# Nanobody mutations at an acidic helical site on a HIRAN domain

The site on this *Prevotella disiens* HIRAN domain-containing protein mixes two kinds of chemistry. A helical stretch exposes an isoleucine and a phenylalanine among several acidic side chains, so a binder must cover a greasy patch while accommodating the negative charge around it. All structures and binding outcomes here are computer predictions, not laboratory measurements.

Target sequence: MKRKYYINTRVAGVQYNEAIFCVEELKNGKKLKLVREEDNKFDPNAIAIYCDECKIGYIPSDENEELAIFLDQGWGNIFEVYICQYNPEQHPEKQIAINIYVRKNEK

Starting nanobody: QVQLQESGGGLVQAGGSLRLSCAASGSTSSILVTGWYRQAPGKEREFVAAIDTAGIIYYADSVKGRFTISRDNAKNTVYLQMNSLKPEDTAVYYCAVKLWGVGSRKYWGQGTQVTVSS

Here is the predicted structure of the unmutated complex.
Amino acid sequence: MKRKYYINTRVAGVQYNEAIFCVEELKNGKKLKLVREEDNKFDPNAIAIYCDECKIGYIPSDENEELAIFLDQGWGNIFEVYICQYNPEQHPEKQIAINIYVRKNEK
Amino acid sequence: QVQLQESGGGLVQAGGSLRLSCAASGSTSSILVTGWYRQAPGKEREFVAAIDTAGIIYYADSVKGRFTISRDNAKNTVYLQMNSLKPEDTAVYYCAVKLWGVGSRKYWGQGTQVTVSS
């Protein structure tokens, strides 16, 4: 098996960001992108989550420290992120759940 | 094909108000989401507010409570009421729409300048 499960978490800050512009793409199995925001004033470990060109929110600040270390050291390519649950009728902080996997580093 | 015409920008003193309009023409029945972005000099374009056809509204945290987005379906126009304006709200404001069936692609207006003097 080339990848291992790392973490299941939610997307933080959904209602303050652009998820509304990508609602047709918010479905189980959608691949997402992590983007480090090293200059974020509110969280020095901030990691934004993108669905295509839309920032849909962030990795929760209490769960991002370890992941930020790997992204900062250039290991971001080993992470694969997928939507595992989308419930638009729930509270915004519970609408989008994601799985993060780590794949083998193939040199 | 959709065309967007923004209006309502200008110069205002801090604490003042402005109302922006985004009038859509062309294939407007395909519009699912209309919103506003802004770009200050030397900064990346940032999300401000959006409204969808069901009336769901999102605001950026920095403008929530001060800005109100609304829609007039008869005029195919979306408004941004901006109250309690601050110098940091100074930017070019862009209208953006998402059409049905085009993924997350956005169509942009030309922008309107908002300048808030202290």

Numbering is sequential along each chain and follows no antibody scheme. Each step makes one mutation in the best design so far and is compared with that design.

## CDR3 and CDR1 along the helix

The first step changes Gly103 to Val in CDR3, where the glycine only grazes target Phe21, Glu24 and Glu25. Predicted binding is essentially unchanged. The valine rests against Glu25, but binder Ser104 loses contact with target Cys22, so gain and loss may cancel. Glycine stays.

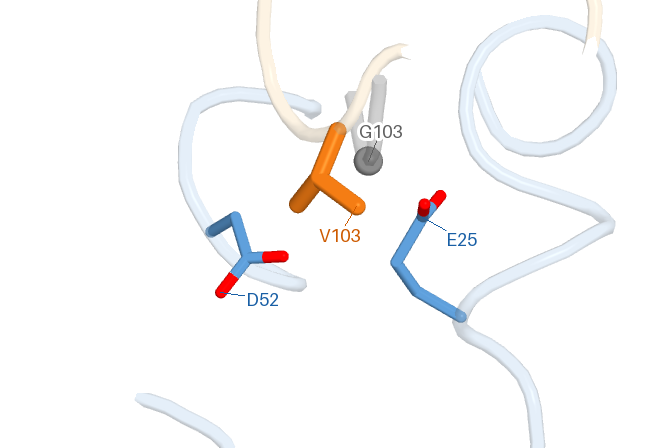
Gly103 to Val near target Glu25 and Asp52, with the old side chain in gray, the new one in orange and target residues in blue. The close-ups each come from a single predicted structure, whose polar contacts are dashed; the text follows the consensus of the predictions, so the two can differ.

Next comes Val33 to Asn in CDR1, replacing a residue that lies against target Ile20 and Phe21. This is predicted to diminish binding sharply, and the complex cannot be modelled with confidence. A polar amide is probably a poor substitute for valine's shape and hydrocarbon surface. Valine is kept.

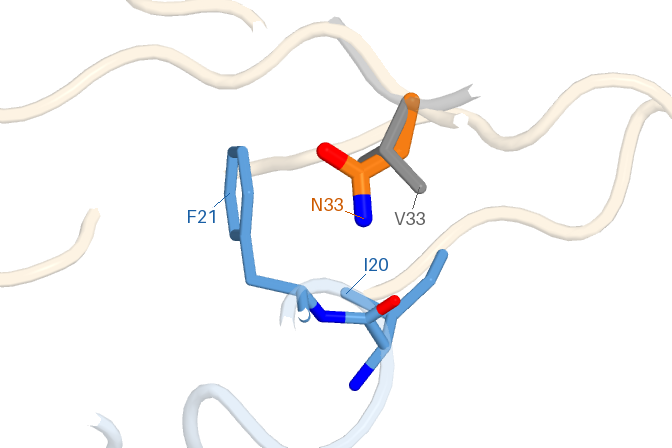
Val33 to Asn, overlaid on the earlier pose beside target Ile20 and Phe21.

Gly101 in CDR3 hydrogen-bonds through its backbone to target Glu24. Changing Gly101 to Gln is predicted to diminish binding and is not adopted. The hydrogen bond survives, so the contacts do not explain the loss, though the loop may need glycine's flexibility.

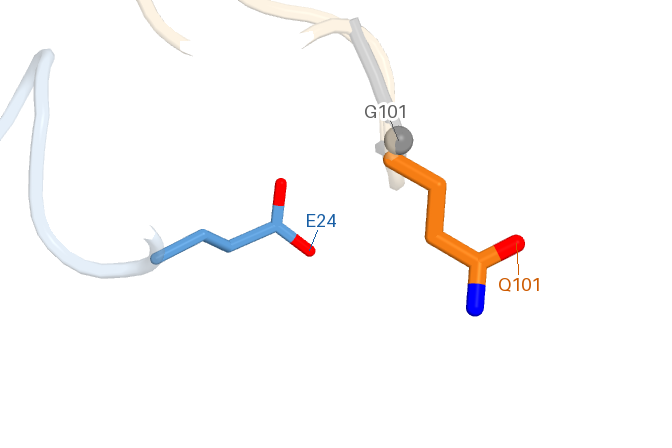
Gly101 to Gln beside target Glu24.

Lys98 to Ser shortens a CDR3 side chain that touches target Phe21 and forms a salt bridge with Glu24. The mutation is predicted to diminish binding. Serine still meets Phe21 but loses Glu24, which suggests that lysine's reach and charge matter. Lysine remains.

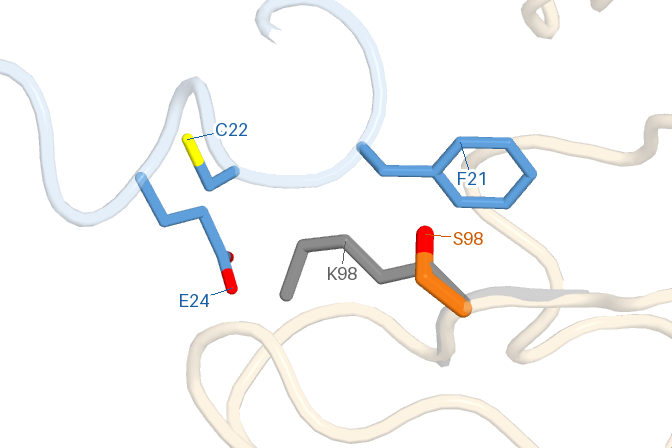
Lys98 to Ser with target Phe21, Cys22 and Glu24.

Lys106, also in CDR3, forms a salt bridge with target Glu18 and leans against Phe21. With Lys106 to Phe, predicted binding is greatly diminished, and no reliable binding arrangement emerges. A neutral ring cannot pair with Glu18, and the missing charge is a likely cause. The mutation is discarded.

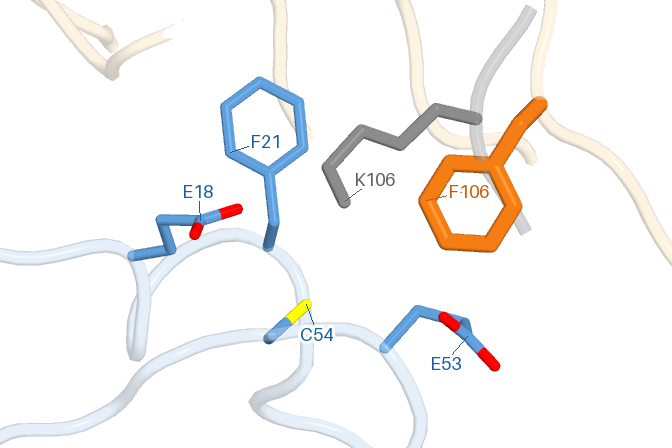
Lys106 to Phe, overlaid on the earlier pose near target Glu18, Phe21, Glu53 and Cys54.

## Small side chains against the hydrophobic patch

Ala96 to Gly removes a methyl group at the base of CDR3, where the alanine touches target Phe21. This is predicted to diminish binding severely, leaving the nanobody's placement uncertain. The methyl may fill space beside the ring, and glycine may also loosen the strand. Alanine is retained.

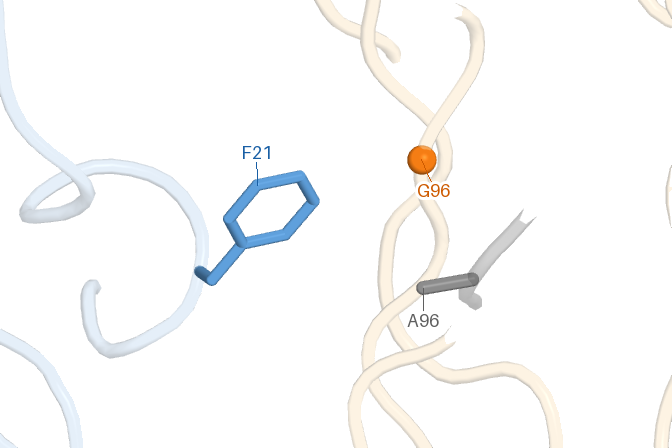
Ala96 to Gly beside target Phe21.

The following step returns to the CDR1 contact with target Ile20 and Phe21, changing Val33 to Thr. Predicted binding is again sharply diminished, with no dependable model of the complex. Threonine nearly matches valine in shape but swaps a methyl for a hydroxyl, so polarity appears costly here. Valine stays.

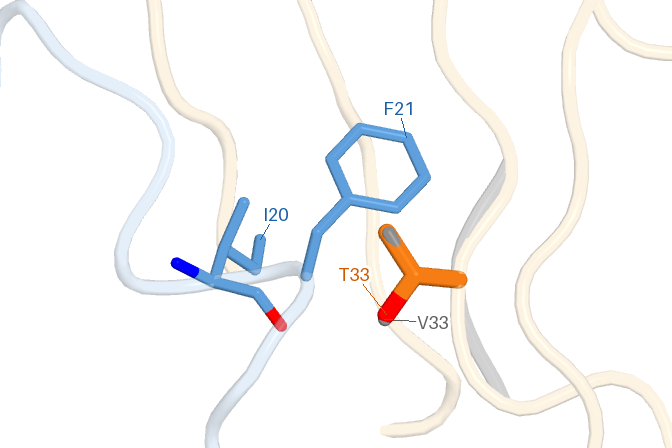
Val33 to Thr, overlaid on the earlier pose with target Ile20 and Phe21.

Val33 to Ile adds one carbon to the side chain facing the same two target residues. It too is predicted to diminish binding greatly, gives no trustworthy structure and is dropped. Taken together, the substitutions suggest a snug nonpolar space that tolerates neither polar groups nor extra bulk.

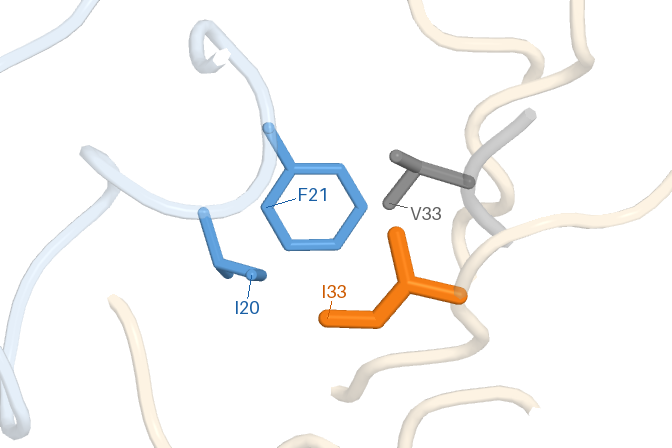
Val33 to Ile against target Ile20 and Phe21.

## The CDR2 tyrosines

Tyr59 to Arg alters a residue that only brushes target Gln15 and Tyr16. The mutation is predicted to diminish binding, so tyrosine is kept. Arg59 makes a backbone-to-backbone hydrogen bond with Gln15, binder Lys64 gains a hydrogen bond to Tyr16, and binder Trp100 settles against target Glu24. However, binder Ala50 loses target Ile20. Contact with the hydrophobic patch may be worth more than these peripheral gains.

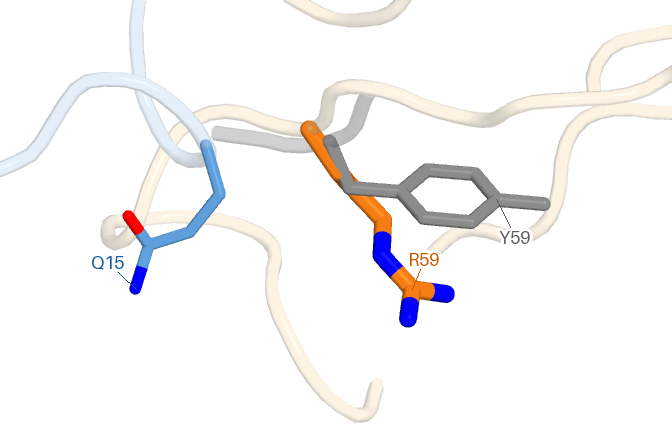
Tyr59 to Arg beside target Gln15.

The neighboring Tyr58 lies across target Val14, Gln15 and Ile20. Changing Tyr58 to Leu is predicted to diminish binding sharply, and the resulting complex is too uncertain to interpret. Leucine is hydrophobic but probably cannot reproduce the ring's broad coverage. It is not carried forward.

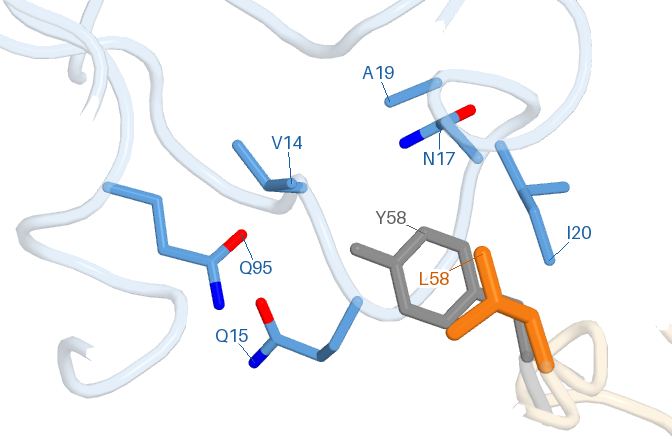
Tyr58 to Leu among target Val14, Gln15, Ile20 and Gln95.

Tyr58 to Val puts a still smaller residue in place of the ring spanning Val14, Gln15 and Ile20. Predicted binding is diminished, though less than with leucine. Valine reaches only Ile20, again pointing to lost coverage, but the contacts do not explain why it fares better than leucine. Tyrosine remains.

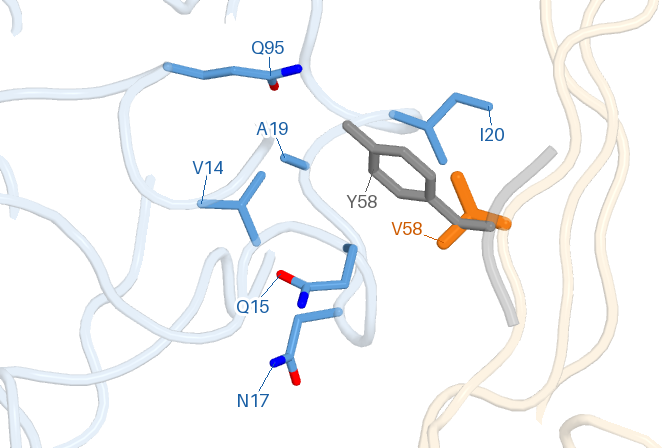
Tyr58 to Val among target Val14, Gln15, Ile20 and Gln95.

## The CDR3 contact with target Glu18

Lys106 to Arg revisits the residue that pairs with target Glu18 and touches Phe21. This is predicted to boost binding, and the variant becomes the best design so far. Arginine keeps both interactions. Its flat guanidinium group retains the charge that phenylalanine lacked, and may pair with the carboxylate or lie against the ring better than lysine's amine does.

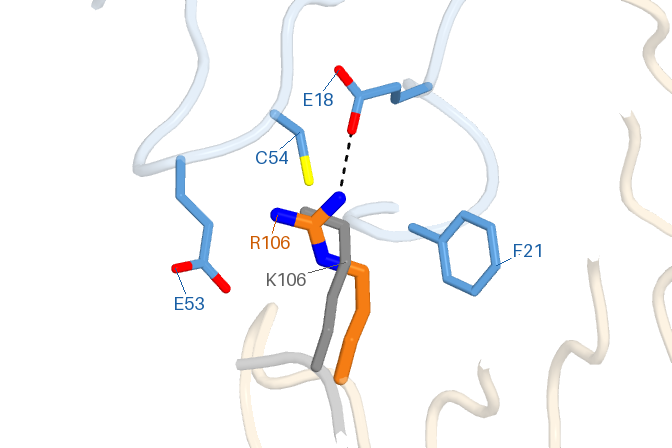
Lys106 to Arg near target Glu18, Phe21, Glu53 and Cys54.

## CDR2 beside target Ile20

In the Arg106 design, binder Asp52 sits against target Ile20. Changing Asp52 to Tyr is predicted to diminish binding greatly, and no credible complex is obtained. The ring may be too large for the space, or the carboxylate may have a role that tyrosine cannot fill. Aspartate stays.

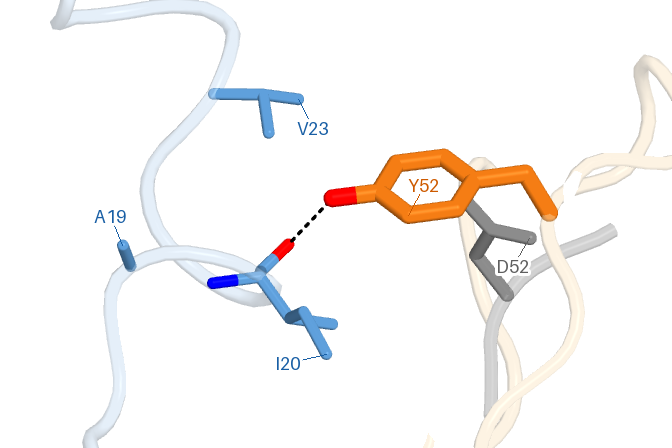
Binder Asp52 to Tyr near target Ala19, Ile20 and Val23.

Binder Asp52 to Leu places a hydrocarbon at that same contact with Ile20. Here too, predicted binding is strongly diminished, and the mutation is dropped. Leucine still touches Ile20, while binder Leu32 gains target Val23, binder Tyr58 gains Ala19, and binder Lys98 forms a salt bridge with Glu25. Binder Ser104 loses Cys22. These shifts do not account for so large a loss, although both substitutions fit the idea that a small polar residue supports the CDR2 loop.

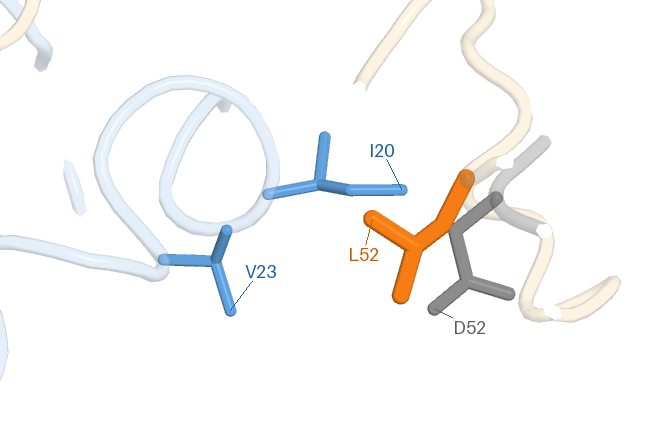
Binder Asp52 to Leu near target Ile20 and Val23.

## The CDR3 tip near target Glu24

Trp100 to Arg replaces a residue in only marginal contact with target Glu24. The mutation is predicted to boost binding and joins Arg106 in the best design so far. Arginine's contact is just as marginal, with no salt bridge, so direct contacts do not explain the gain. Longer-range attraction to the acidic surface is a plausible reason.

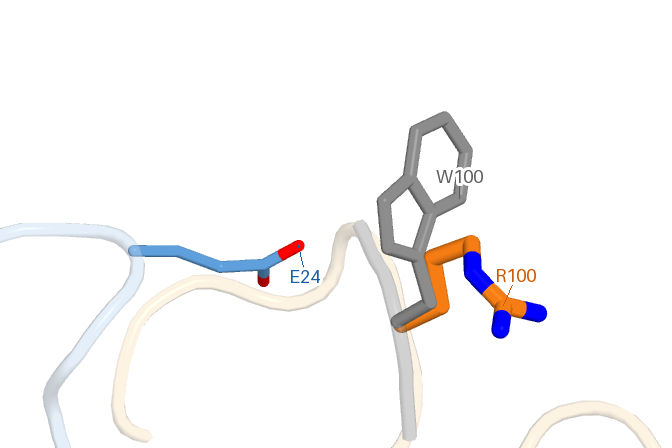
Trp100 to Arg near target Glu24.

Val102 to Leu enlarges another residue that scarcely reaches target Glu24. Predicted binding stays about the same. Leucine remains at the fringe, which probably explains the indifference, although binder Ser104 now also rests against target Asp52. Valine is kept.

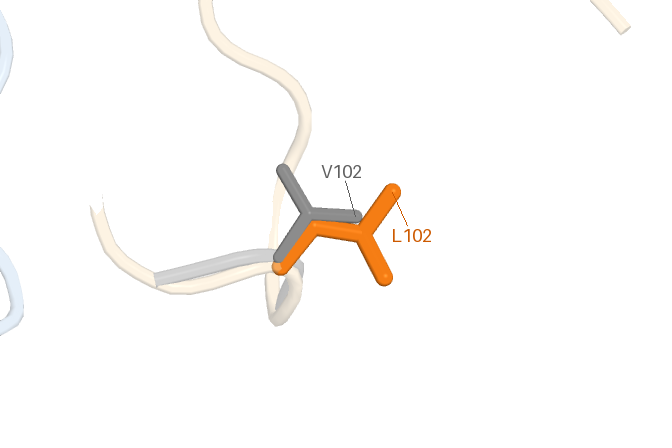
Val102 to Leu, with no target residue close enough to be drawn.

## The resulting interface

The best design overall carries Lys106 to Arg and Trp100 to Arg, and is predicted to bind better than the starting nanobody.

Final sequence: QVQLQESGGGLVQAGGSLRLSCAASGSTSSILVTGWYRQAPGKEREFVAAIDTAGIIYYADSVKGRFTISRDNAKNTVYLQMNSLKPEDTAVYYCAVKLRGVGSRRYWGQGTQVTVSS

Its confidently modelled interface preserves the starting contacts. It also shows hydrogen bonds from binder Arg106 to the backbone of target Glu53, and from binder Tyr58 to target Gln95.

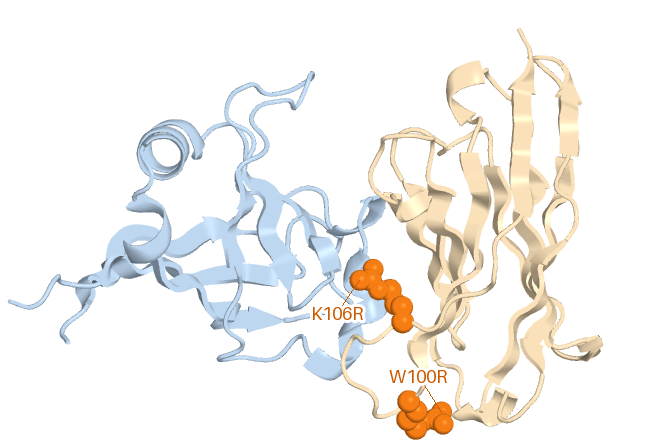
The whole final complex, with the target in pale blue, the binder in pale orange and the changed side chains, Arg100 and Arg106, as orange spheres.

## What this target wants from a binder

The predictions favor a closely fitted cover for target Ile20 and Phe21. On the binder, that means valine at 33, alanine at 96, a broad tyrosine ring at 58 and the small, polar aspartate at 52. Binder Tyr37, Phe47 and Ala50 also line this patch in the models, though no step mutates them.

Around the patch, the predictions favor long, positively charged side chains on the binder: arginine at 106 for target Glu18, lysine at 98 for Glu24, and arginine at 100 near the acidic rim. Binder Gly101 and Tyr59 are best left in place, while positions 102 and 103 tolerate the modest enlargements tried.

The changes to avoid are polarity or extra bulk at 33, smaller side chains at 58 or 96, large hydrophobic residues at binder position 52, and loss of charge at 98 or 106. Added contacts alone are a poor guide, since several variants gain them without any boost in predicted binding.